Swaps in a nanobody against a Burkholderiaceae DUF1488 protein

The target is a DUF1488 domain-containing protein from Burkholderiaceae, and the sequence used may be just one domain of it. All structures and binding outcomes here are computed predictions, and none comes from an experiment.

Target sequence: MQINFPKEVPEYSGRELTLAFPAMVDGERVECMITAEALEDHFGAASPRIEDMLGAFSTHRERIEAATRRLLSETGAQCVVLRSGYVRFYEANWRA

Starting design: QVQLVESGGGLVQPGGSLRLSCAASGSISAFSVRGWYRQAPGKQRELVAHIFIRGGANYADSVKGRFTISRDNAKNTVYLQMNSLKPEDTAVYYCNEFDLESWNDDSPDYDGYQSWGQGTQVTVSS

The predicted pose of the binder on its target:
Amino acid sequence: MQINFPKEVPEYSGRELTLAFPAMVDGERVECMITAEALEDHFGAASPRIEDMLGAFSTHRERIEAATRRLLSETGAQCVVLRSGYVRFYEANWRA
Amino acid sequence: QVQLVESGGGLVQPGGSLRLSCAASGSISAFSVRGWYRQAPGKQRELVAHIFIRGGANYADSVKGRFTISRDNAKNTVYLQMNSLKPEDTAVYYCNEFDLESWNDDSPDYDGYQSWGQGTQVTVSS
């Protein structure tokens, strides 16, 4: 399974309080999202405001993509959401 | 929520082997994580192993190389093969399930989104 992350600016959703970003899984585009809560809890976002979410994402993009890669690889899902609980689980168990 | 039933526990001599099974009722999702924990008398419950839907596994250091977690998704069942058993492996073994997509916030130890079996006793003794 080949997973790559295009370096696109994430899409903000104020309604869902998420940032959406693409992955390419074996050449197919998959939608990934990260919640404001995950960004606040693990990646230094001060609030769910767009500026704080985008700043945290930009600063920690590599860590976010690493967790997302594992989630995509282990589930095979075509749409994934990184929630705070998963990021905590990933960093406790698989971050190497 | 799923309902979990463990089986396969028993008494075994040091160096022996056992295979635990955990059958689940209910739907499996791609985000389901299944695991085994154990609790010896007077001790805290500790992680033994986790397994994801596609077979990726993680083990506690104390059991690496001796225990193998596996799953059969058609039977909705998870197994723990325990080899080279030692007296310190004596405990009640619990299987567990949580769904990564159902979490709103927390780690696997946050109660509201986990299911637990009733436990099966493993005793390693001469």

The binder is a 126-residue nanobody, numbered sequentially along its chain, with three binding loops, CDR1, CDR2 and CDR3. At the start, the model finds no reliable placement for it on the target. Each mutant is built from, and compared with, the best design so far, called the reference, which begins as the starting design.

The first mutant is N58→R in CDR2, and its predicted affinity turns out higher. The nanobody now takes a defined position, with R58 lying against target N93 and hydrogen bonding to its backbone. Arginine reaches farther than asparagine, which may help it find that backbone. R58 carries forward into the reference.

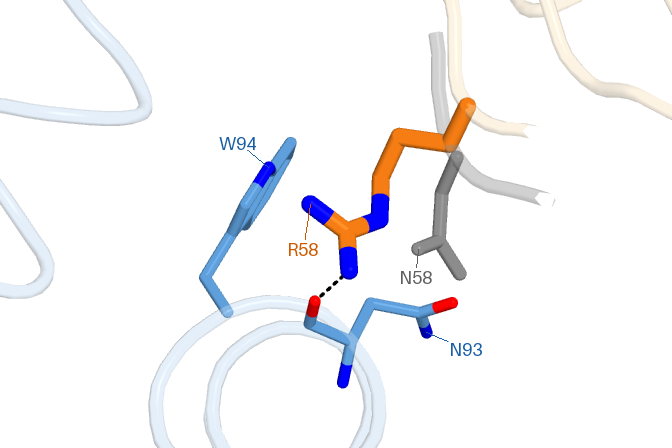
N58→R near target N93 and W94, with the old side chain gray, the new one orange and target residues blue. In every panel, a dashed line is a polar contact in that particular model; the text follows the consensus of the predictions, so the two can differ.

Next come A30→D and F31→Y in CDR1, with D105→E in CDR3. Against the reference, this mutant likely loses on binding by a wide margin, and it has no dependable pose. In the reference, A30 rests on target T75, F31 nestles among target L71, T75, A77 and V80, and D105 forms a salt bridge with target R88. A new charge and a hydroxyl plausibly suit that mostly nonpolar patch poorly, though the longer acid at 105 could also contribute.

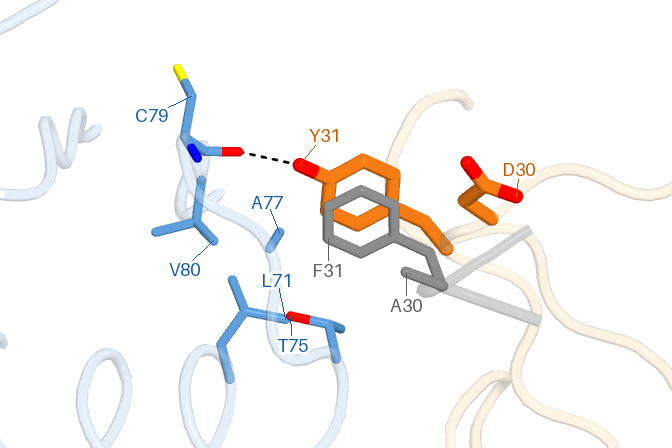
F31→Y and A30→D beside target L71, T75, A77, C79 and V80.

With N104→D in CDR3, the modelled grip on the target loosens sharply, and the placement becomes uncertain. N104 only grazes target G85 and R88. An acid near an arginine looks attractive on paper, and these slight contacts do not explain the loss.

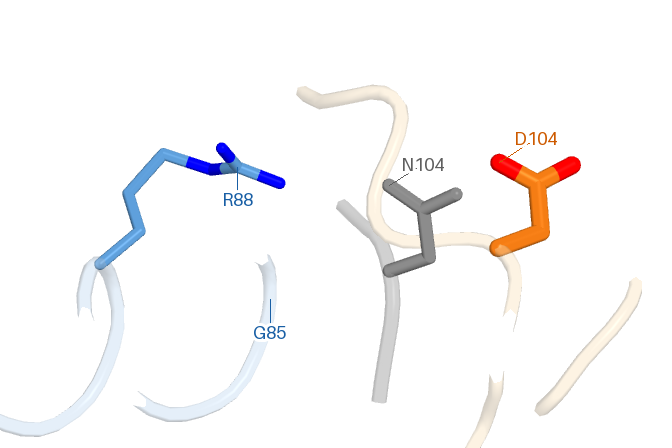
N104→D laid onto the reference pose, near target G85 and R88.

The next mutant combines R58→N in CDR2 with S102→Y and S107→D in CDR3, and predicted binding improves. The restored N58 trades the bond to target N93 for a hydrogen bond to target W94. Where S102 only brushed target R83, Y102 lies against it and hydrogen bonds to it, a familiar pairing of an aromatic ring with arginine. Position 107 makes no lasting contact before or after, while binder W103 gains contact with target R88. The tyrosine is a plausible contributor, but no swap is isolated. All three enter the reference, so arginine at 58 is evidently dispensable in this setting.

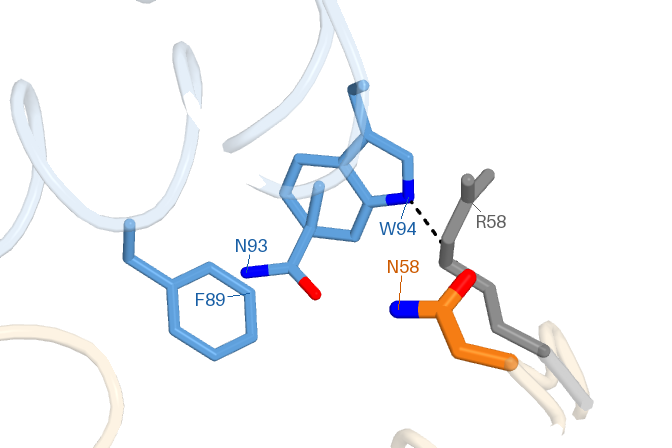
R58→N with target F89, N93 and W94.

Applied to this reference, R54→P and G56→S in CDR2 plus E101→G in CDR3 strongly disfavor predicted binding, leaving no trustworthy pose. R54 lies along target M1, E74 and T75 and hydrogen bonds to the backbone of target S73, while G56 just reaches target E74. E101 sits against target V81 and hydrogen bonds to its backbone. Neither proline nor glycine can make a side-chain hydrogen bond, so the mutant probably gives up two anchors at once.

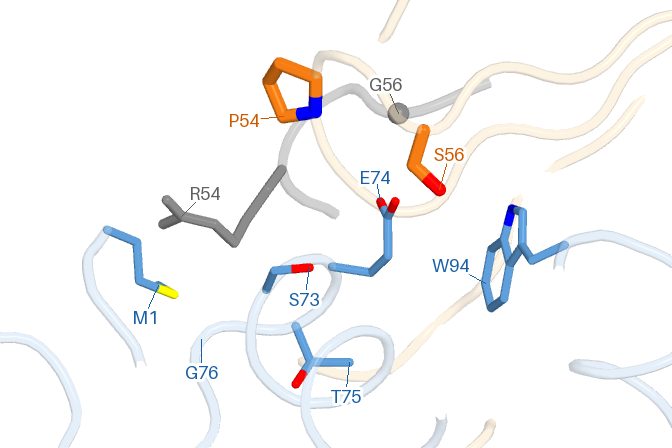
R54→P and G56→S laid onto the reference pose, near target M1, S73, E74, T75 and W94.

Predicted affinity after E101→N alone, in CDR3, turns out much lower. The hydrogen bond to the backbone of target V81 disappears, and N101 only skims target V81 and R83. Asparagine is still polar, but shorter and uncharged, which suggests that this site needs glutamate's reach, its carboxylate or both.

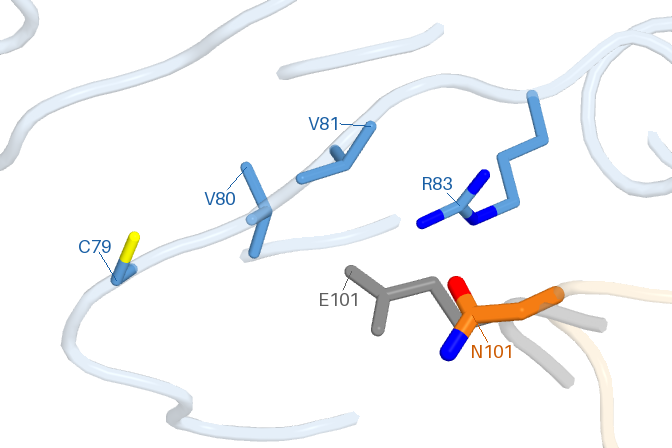
E101→N beside target C79, V80, V81 and R83.

Against the reference, G56→A and N58→D in CDR2 with D105→N in CDR3 likely lose heavily on binding, and no clear pose emerges. The swaps add a methyl group near target E74, put a charge on the residue that bonds to target W94, and neutralize the salt-bridge partner of target R88. Each is small, and their effects cannot be separated.

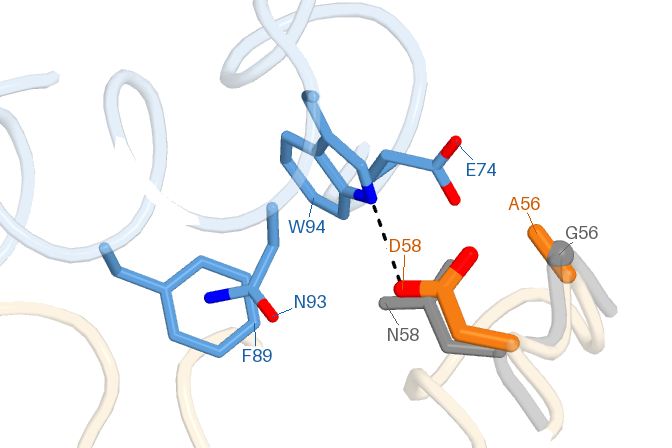
N58→D and G56→A near target E74, F89, N93 and W94.

With F52→M in CDR2 and W103→G and D105→P in CDR3, the predicted grip tightens. M52 keeps the old ring's contacts with target E74 and W94 but drops target F89. W103 covered target G85, R88 and F89, whereas G103 only grazes target G85, Y86 and F89. P105 gives up the salt bridge to target R88 and makes no lasting contact. Binder A30 also eases off target T75, and binder N104 loses a hydrogen bond to target R88. In return, binder L100 now reaches target W94.

A gain alongside so many losses is not readily explained by the contacts. Perhaps removing bulk and reshaping the loop lets L100 seat better among the target's aromatic rings. The three swaps carry forward together as the new reference.

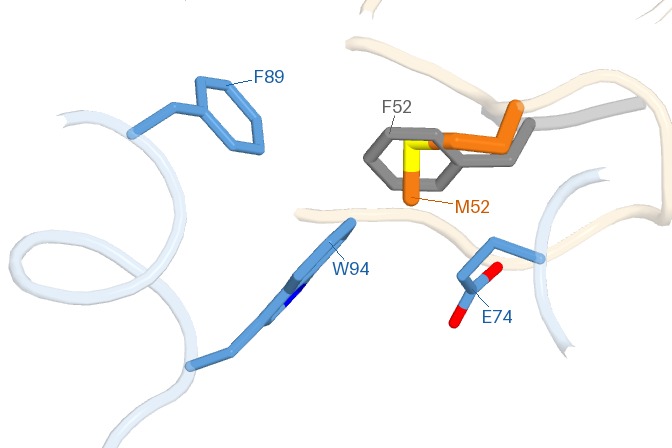
F52→M with target E74, F89 and W94.

Computed binding with M52→K in CDR2 and L100→T and G103→Y in CDR3 worsens greatly, and the model cannot place the mutant reliably. In the reference, L100 sits in a hydrophobic pocket formed by target L71, Y86, F89 and W94, M52 leans on target E74 and W94, and G103 lies close to the target surface. Threonine would likely underfill the pocket, lysine brings charge to its rim, and tyrosine returns bulk to 103.

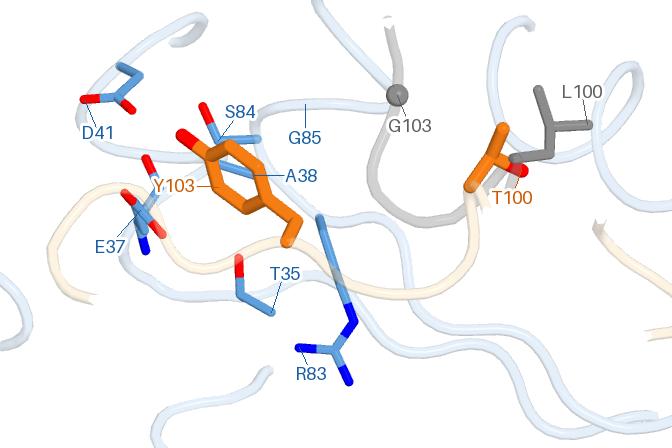
L100→T and G103→Y laid onto the reference pose, with target T35, E37, A38, D41, R83, S84 and G85.

Applied to the reference, L100→Y, E101→W and Y102→Q in CDR3 are expected to disfavor binding strongly. No convincing pose remains. These neighbors had contacted the hydrophobic pocket, target V81 and target R83, respectively. Tyrosine may fit the leucine's space poorly, tryptophan lacks the carboxylate, and glutamine offers no ring to the arginine.

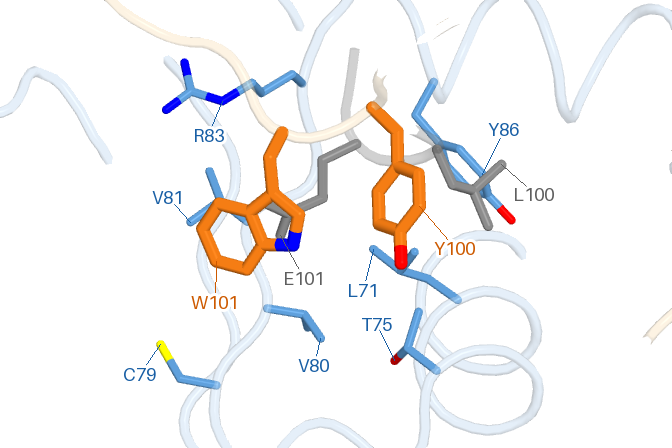
L100→Y and E101→W near target L71, V80, V81, R83 and Y86.

Modelled affinity following E101→R in CDR3 turns out far lower, with no settled pose. Arginine has ample length, but it donates hydrogen bonds where glutamate accepts one from the backbone of target V81, and it brings positive charge near target R83. Together with the asparagine mutant, this suggests that length or polarity alone is not enough.

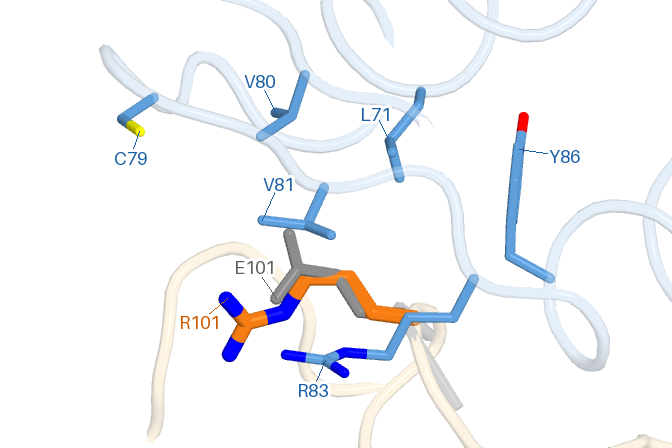
E101→R laid onto the reference pose, near target C79, V80, V81 and R83.

Against the reference, H50→F in CDR2 with L100→E and Y102→R in CDR3 likely loses badly on binding, and the nanobody docks differently. F50 touches target E74, F89 and W94, where H50 met only F89. E100 is out of the pocket, lying against target R83 and making backbone-to-backbone hydrogen bonds with target G85 and Y86. R102 has left target R83 and only brushes target S84 and G85. The cost of burying an acid among hydrophobic residues may drive the shift, and the new contacts do not appear to compensate.

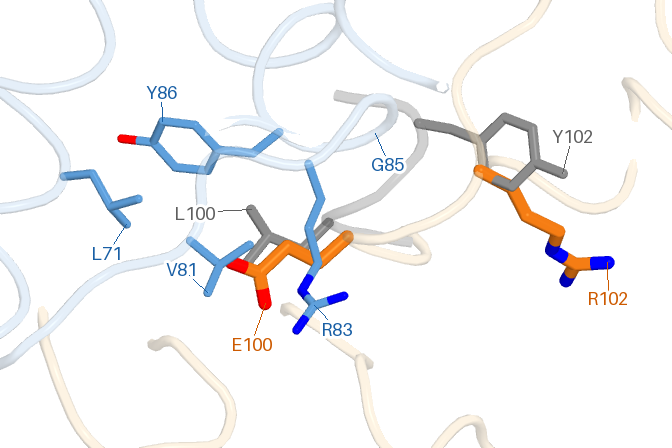
L100→E and Y102→R, with the old binder laid onto the new pose, near target L71, V81, R83, G85 and Y86.

The predicted grip of the R54→L mutant, in CDR2, loosens greatly, and its position is no longer well defined. R54 hydrogen bonds to the backbone of target S73 and lies along target E74 and T75, at the end of a helix. Exposed carbonyls there and the nearby acid should suit a positive hydrogen-bond donor. Leucine offers only nonpolar surface.

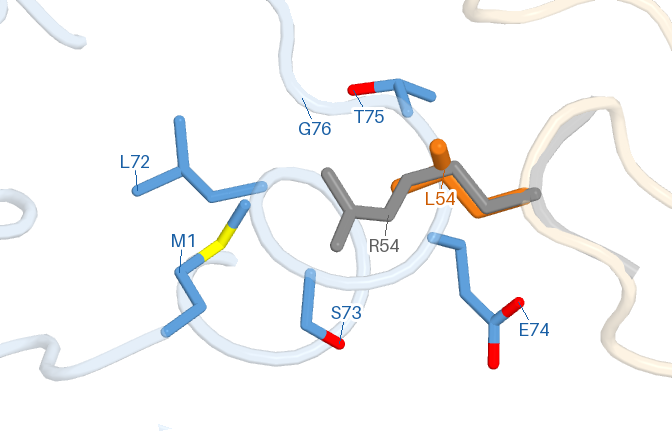
R54→L laid onto the reference pose, near target S73, E74, T75 and G76.

Predicted binding with F31→V in CDR1, R54→D in CDR2 and N104→D in CDR3 worsens markedly, again without a reliable pose. Valine is probably too small to span target L71, T75, A77 and V80 as F31 does, and D54 would put like charge beside target E74. N104 only skims target G85 and F89, but its swap to aspartate already fared badly alone in an earlier reference. The loss therefore cannot be assigned to F31→V.

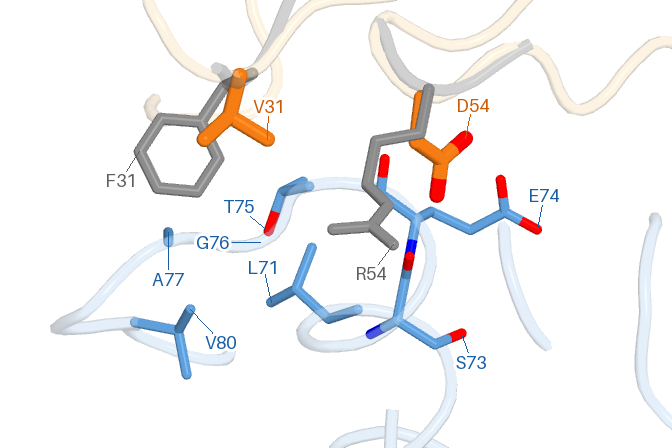
F31→V and R54→D laid onto the reference pose, near target L71, S73, E74, T75, A77 and V80.

Applied to the reference, R54→Q and N58→S in CDR2 with G103→T in CDR3 heavily disfavor modelled binding and change the pose. Q54 keeps no stable contact. S58 hydrogen bonds to target R70 and E74 and touches W94, which N58 only grazed. T103 moves from the area of target G85 to target E37, and its backbone hydrogen bonds to target R88. These new bonds belong to a different docking and seem a poor exchange for the hold at the helix end.

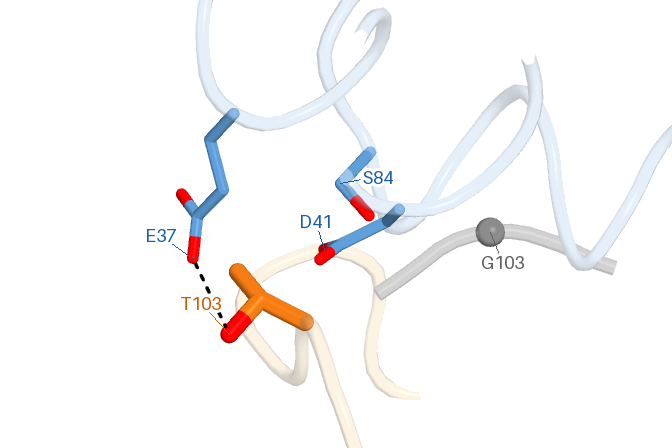
G103→T, with the old binder laid onto the new pose, near target E37, D41 and S84.

Computed affinity after A30→M in CDR1, N58→S in CDR2 and Y102→K in CDR3 turns out much lower. M30 makes firmer contact with target A77 than alanine did, and S58 bonds to the backbone of target N93, but K102 loses target R83, perhaps through repulsion. Binder V33 and N104 pick up target F89 and G85. Meanwhile binder F31 loses target V80, binder I53 loses target T75, binder L100 loses target L71, and binder D109 comes close to the like-charged target E37. The gains at the edges appear to be outweighed by a looser hydrophobic center.

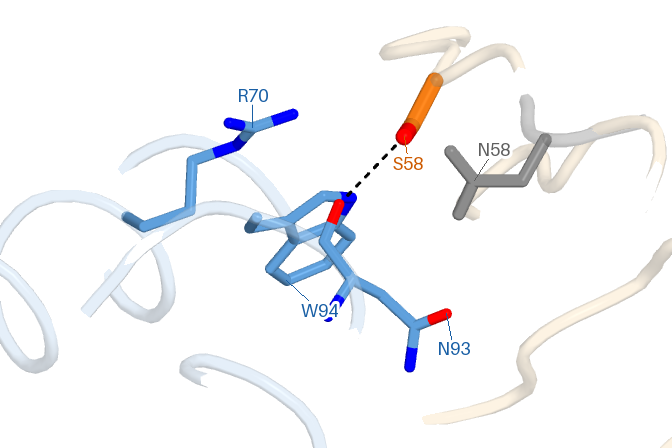
N58→S with target R70, N93 and W94.

Against the reference, R54→T in CDR2 likely loses on binding, though less severely than the other mutants at this position. T54 still lies against target E74 and T75, and it hydrogen bonds to the backbone of E74 instead of S73. Binder D107 also gains contact with target R88. The hydroxyl seems to preserve part of arginine's role at the helix end, without its reach or charge.

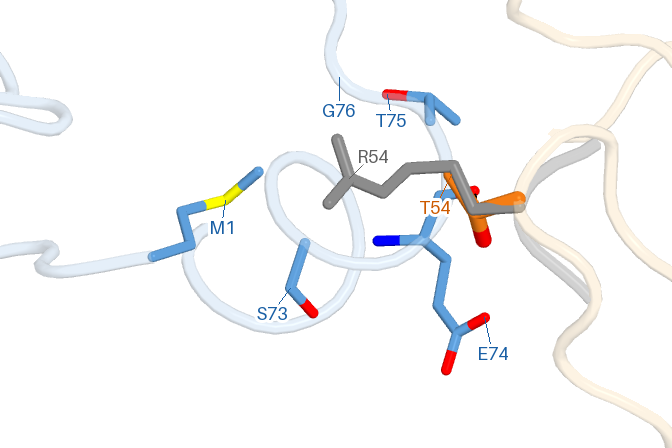
R54→T with target M1, S73, E74, T75 and G76.

With L100→F, E101→K and G103→R in CDR3, the expected grip loosens drastically, and no firm pose is found. Lysine cannot accept the hydrogen bond from the backbone of target V81, and both new positive charges would sit near target arginines. Phenylalanine keeps position 100 hydrophobic, but in this company its fit to the pocket cannot be judged.

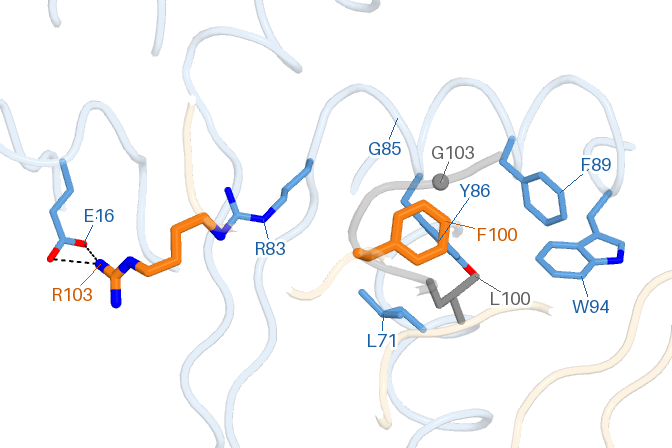
L100→F and G103→R near target L71, R83, G85, Y86, F89 and W94.

Predicted binding with A30→I in CDR1 and L100→Q and G103→S in CDR3 worsens steeply, and the placement is unresolved. A30 and G103 make only glancing contacts, near target T75 and G85 respectively, whereas L100 meets target L71, Y86, F89 and W94. A polar amide in that pocket is the most plausible cause, although the enlarged small residues may share responsibility.

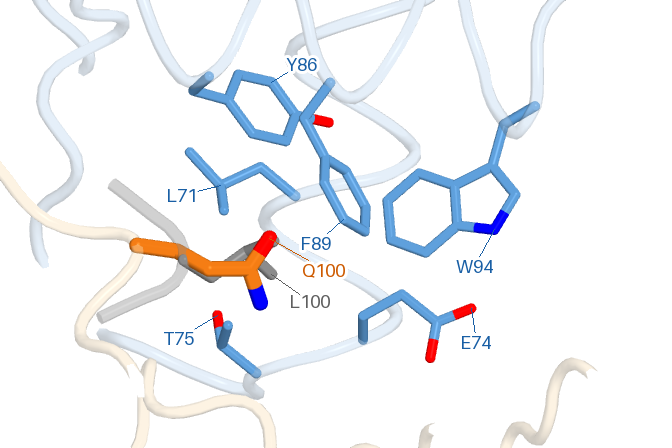
L100→Q laid onto the reference pose, among target L71, E74, T75, Y86, F89 and W94.

The best design overall is the reference established by F52→M, W103→G and D105→P, which also carries S102→Y and S107→D and has N58 restored. It is predicted to bind far better than the start, and its interface is modelled with confidence.

Final design: QVQLVESGGGLVQPGGSLRLSCAASGSISAFSVRGWYRQAPGKQRELVAHIMIRGGANYADSVKGRFTISRDNAKNTVYLQMNSLKPEDTAVYYCNEFDLEYGNPDDPDYDGYQSWGQGTQVTVSS

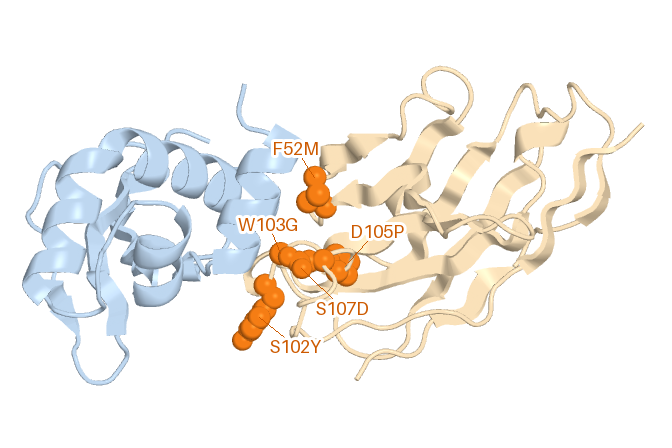
The whole final complex, with the target pale blue, the binder pale orange and side chains that differ from the start as orange spheres.

For this target, the predictions favor a hydrophobic center held by a few well-placed polar side chains. Binder L100 fills the pocket of target L71, Y86, F89 and W94, and binder F31 covers target L71, T75, A77 and V80. Around them, binder H50 and F98 meet target F89, binder M52 meets target E74 and W94, and binder I53 meets target T75. Every mutant that replaces L100 or F31 fares much worse, although always with other swaps present.

The clearest single-swap evidence favors arginine at binder 54, bonding to the backbone of target S73, and glutamate at binder 101, bonding to the backbone of target V81. With less certainty, the predictions favor tyrosine at binder 102 against target R83, glycine at binder 103, and aspartate at binder 107, which forms a salt bridge with target R88 in the final model. They disfavor polar or charged groups in the pocket, a nonpolar or acidic residue at 54, positive charge at 101 to 103, and aspartate at 104. Extra contacts at the rim do not appear to repay disturbing the center.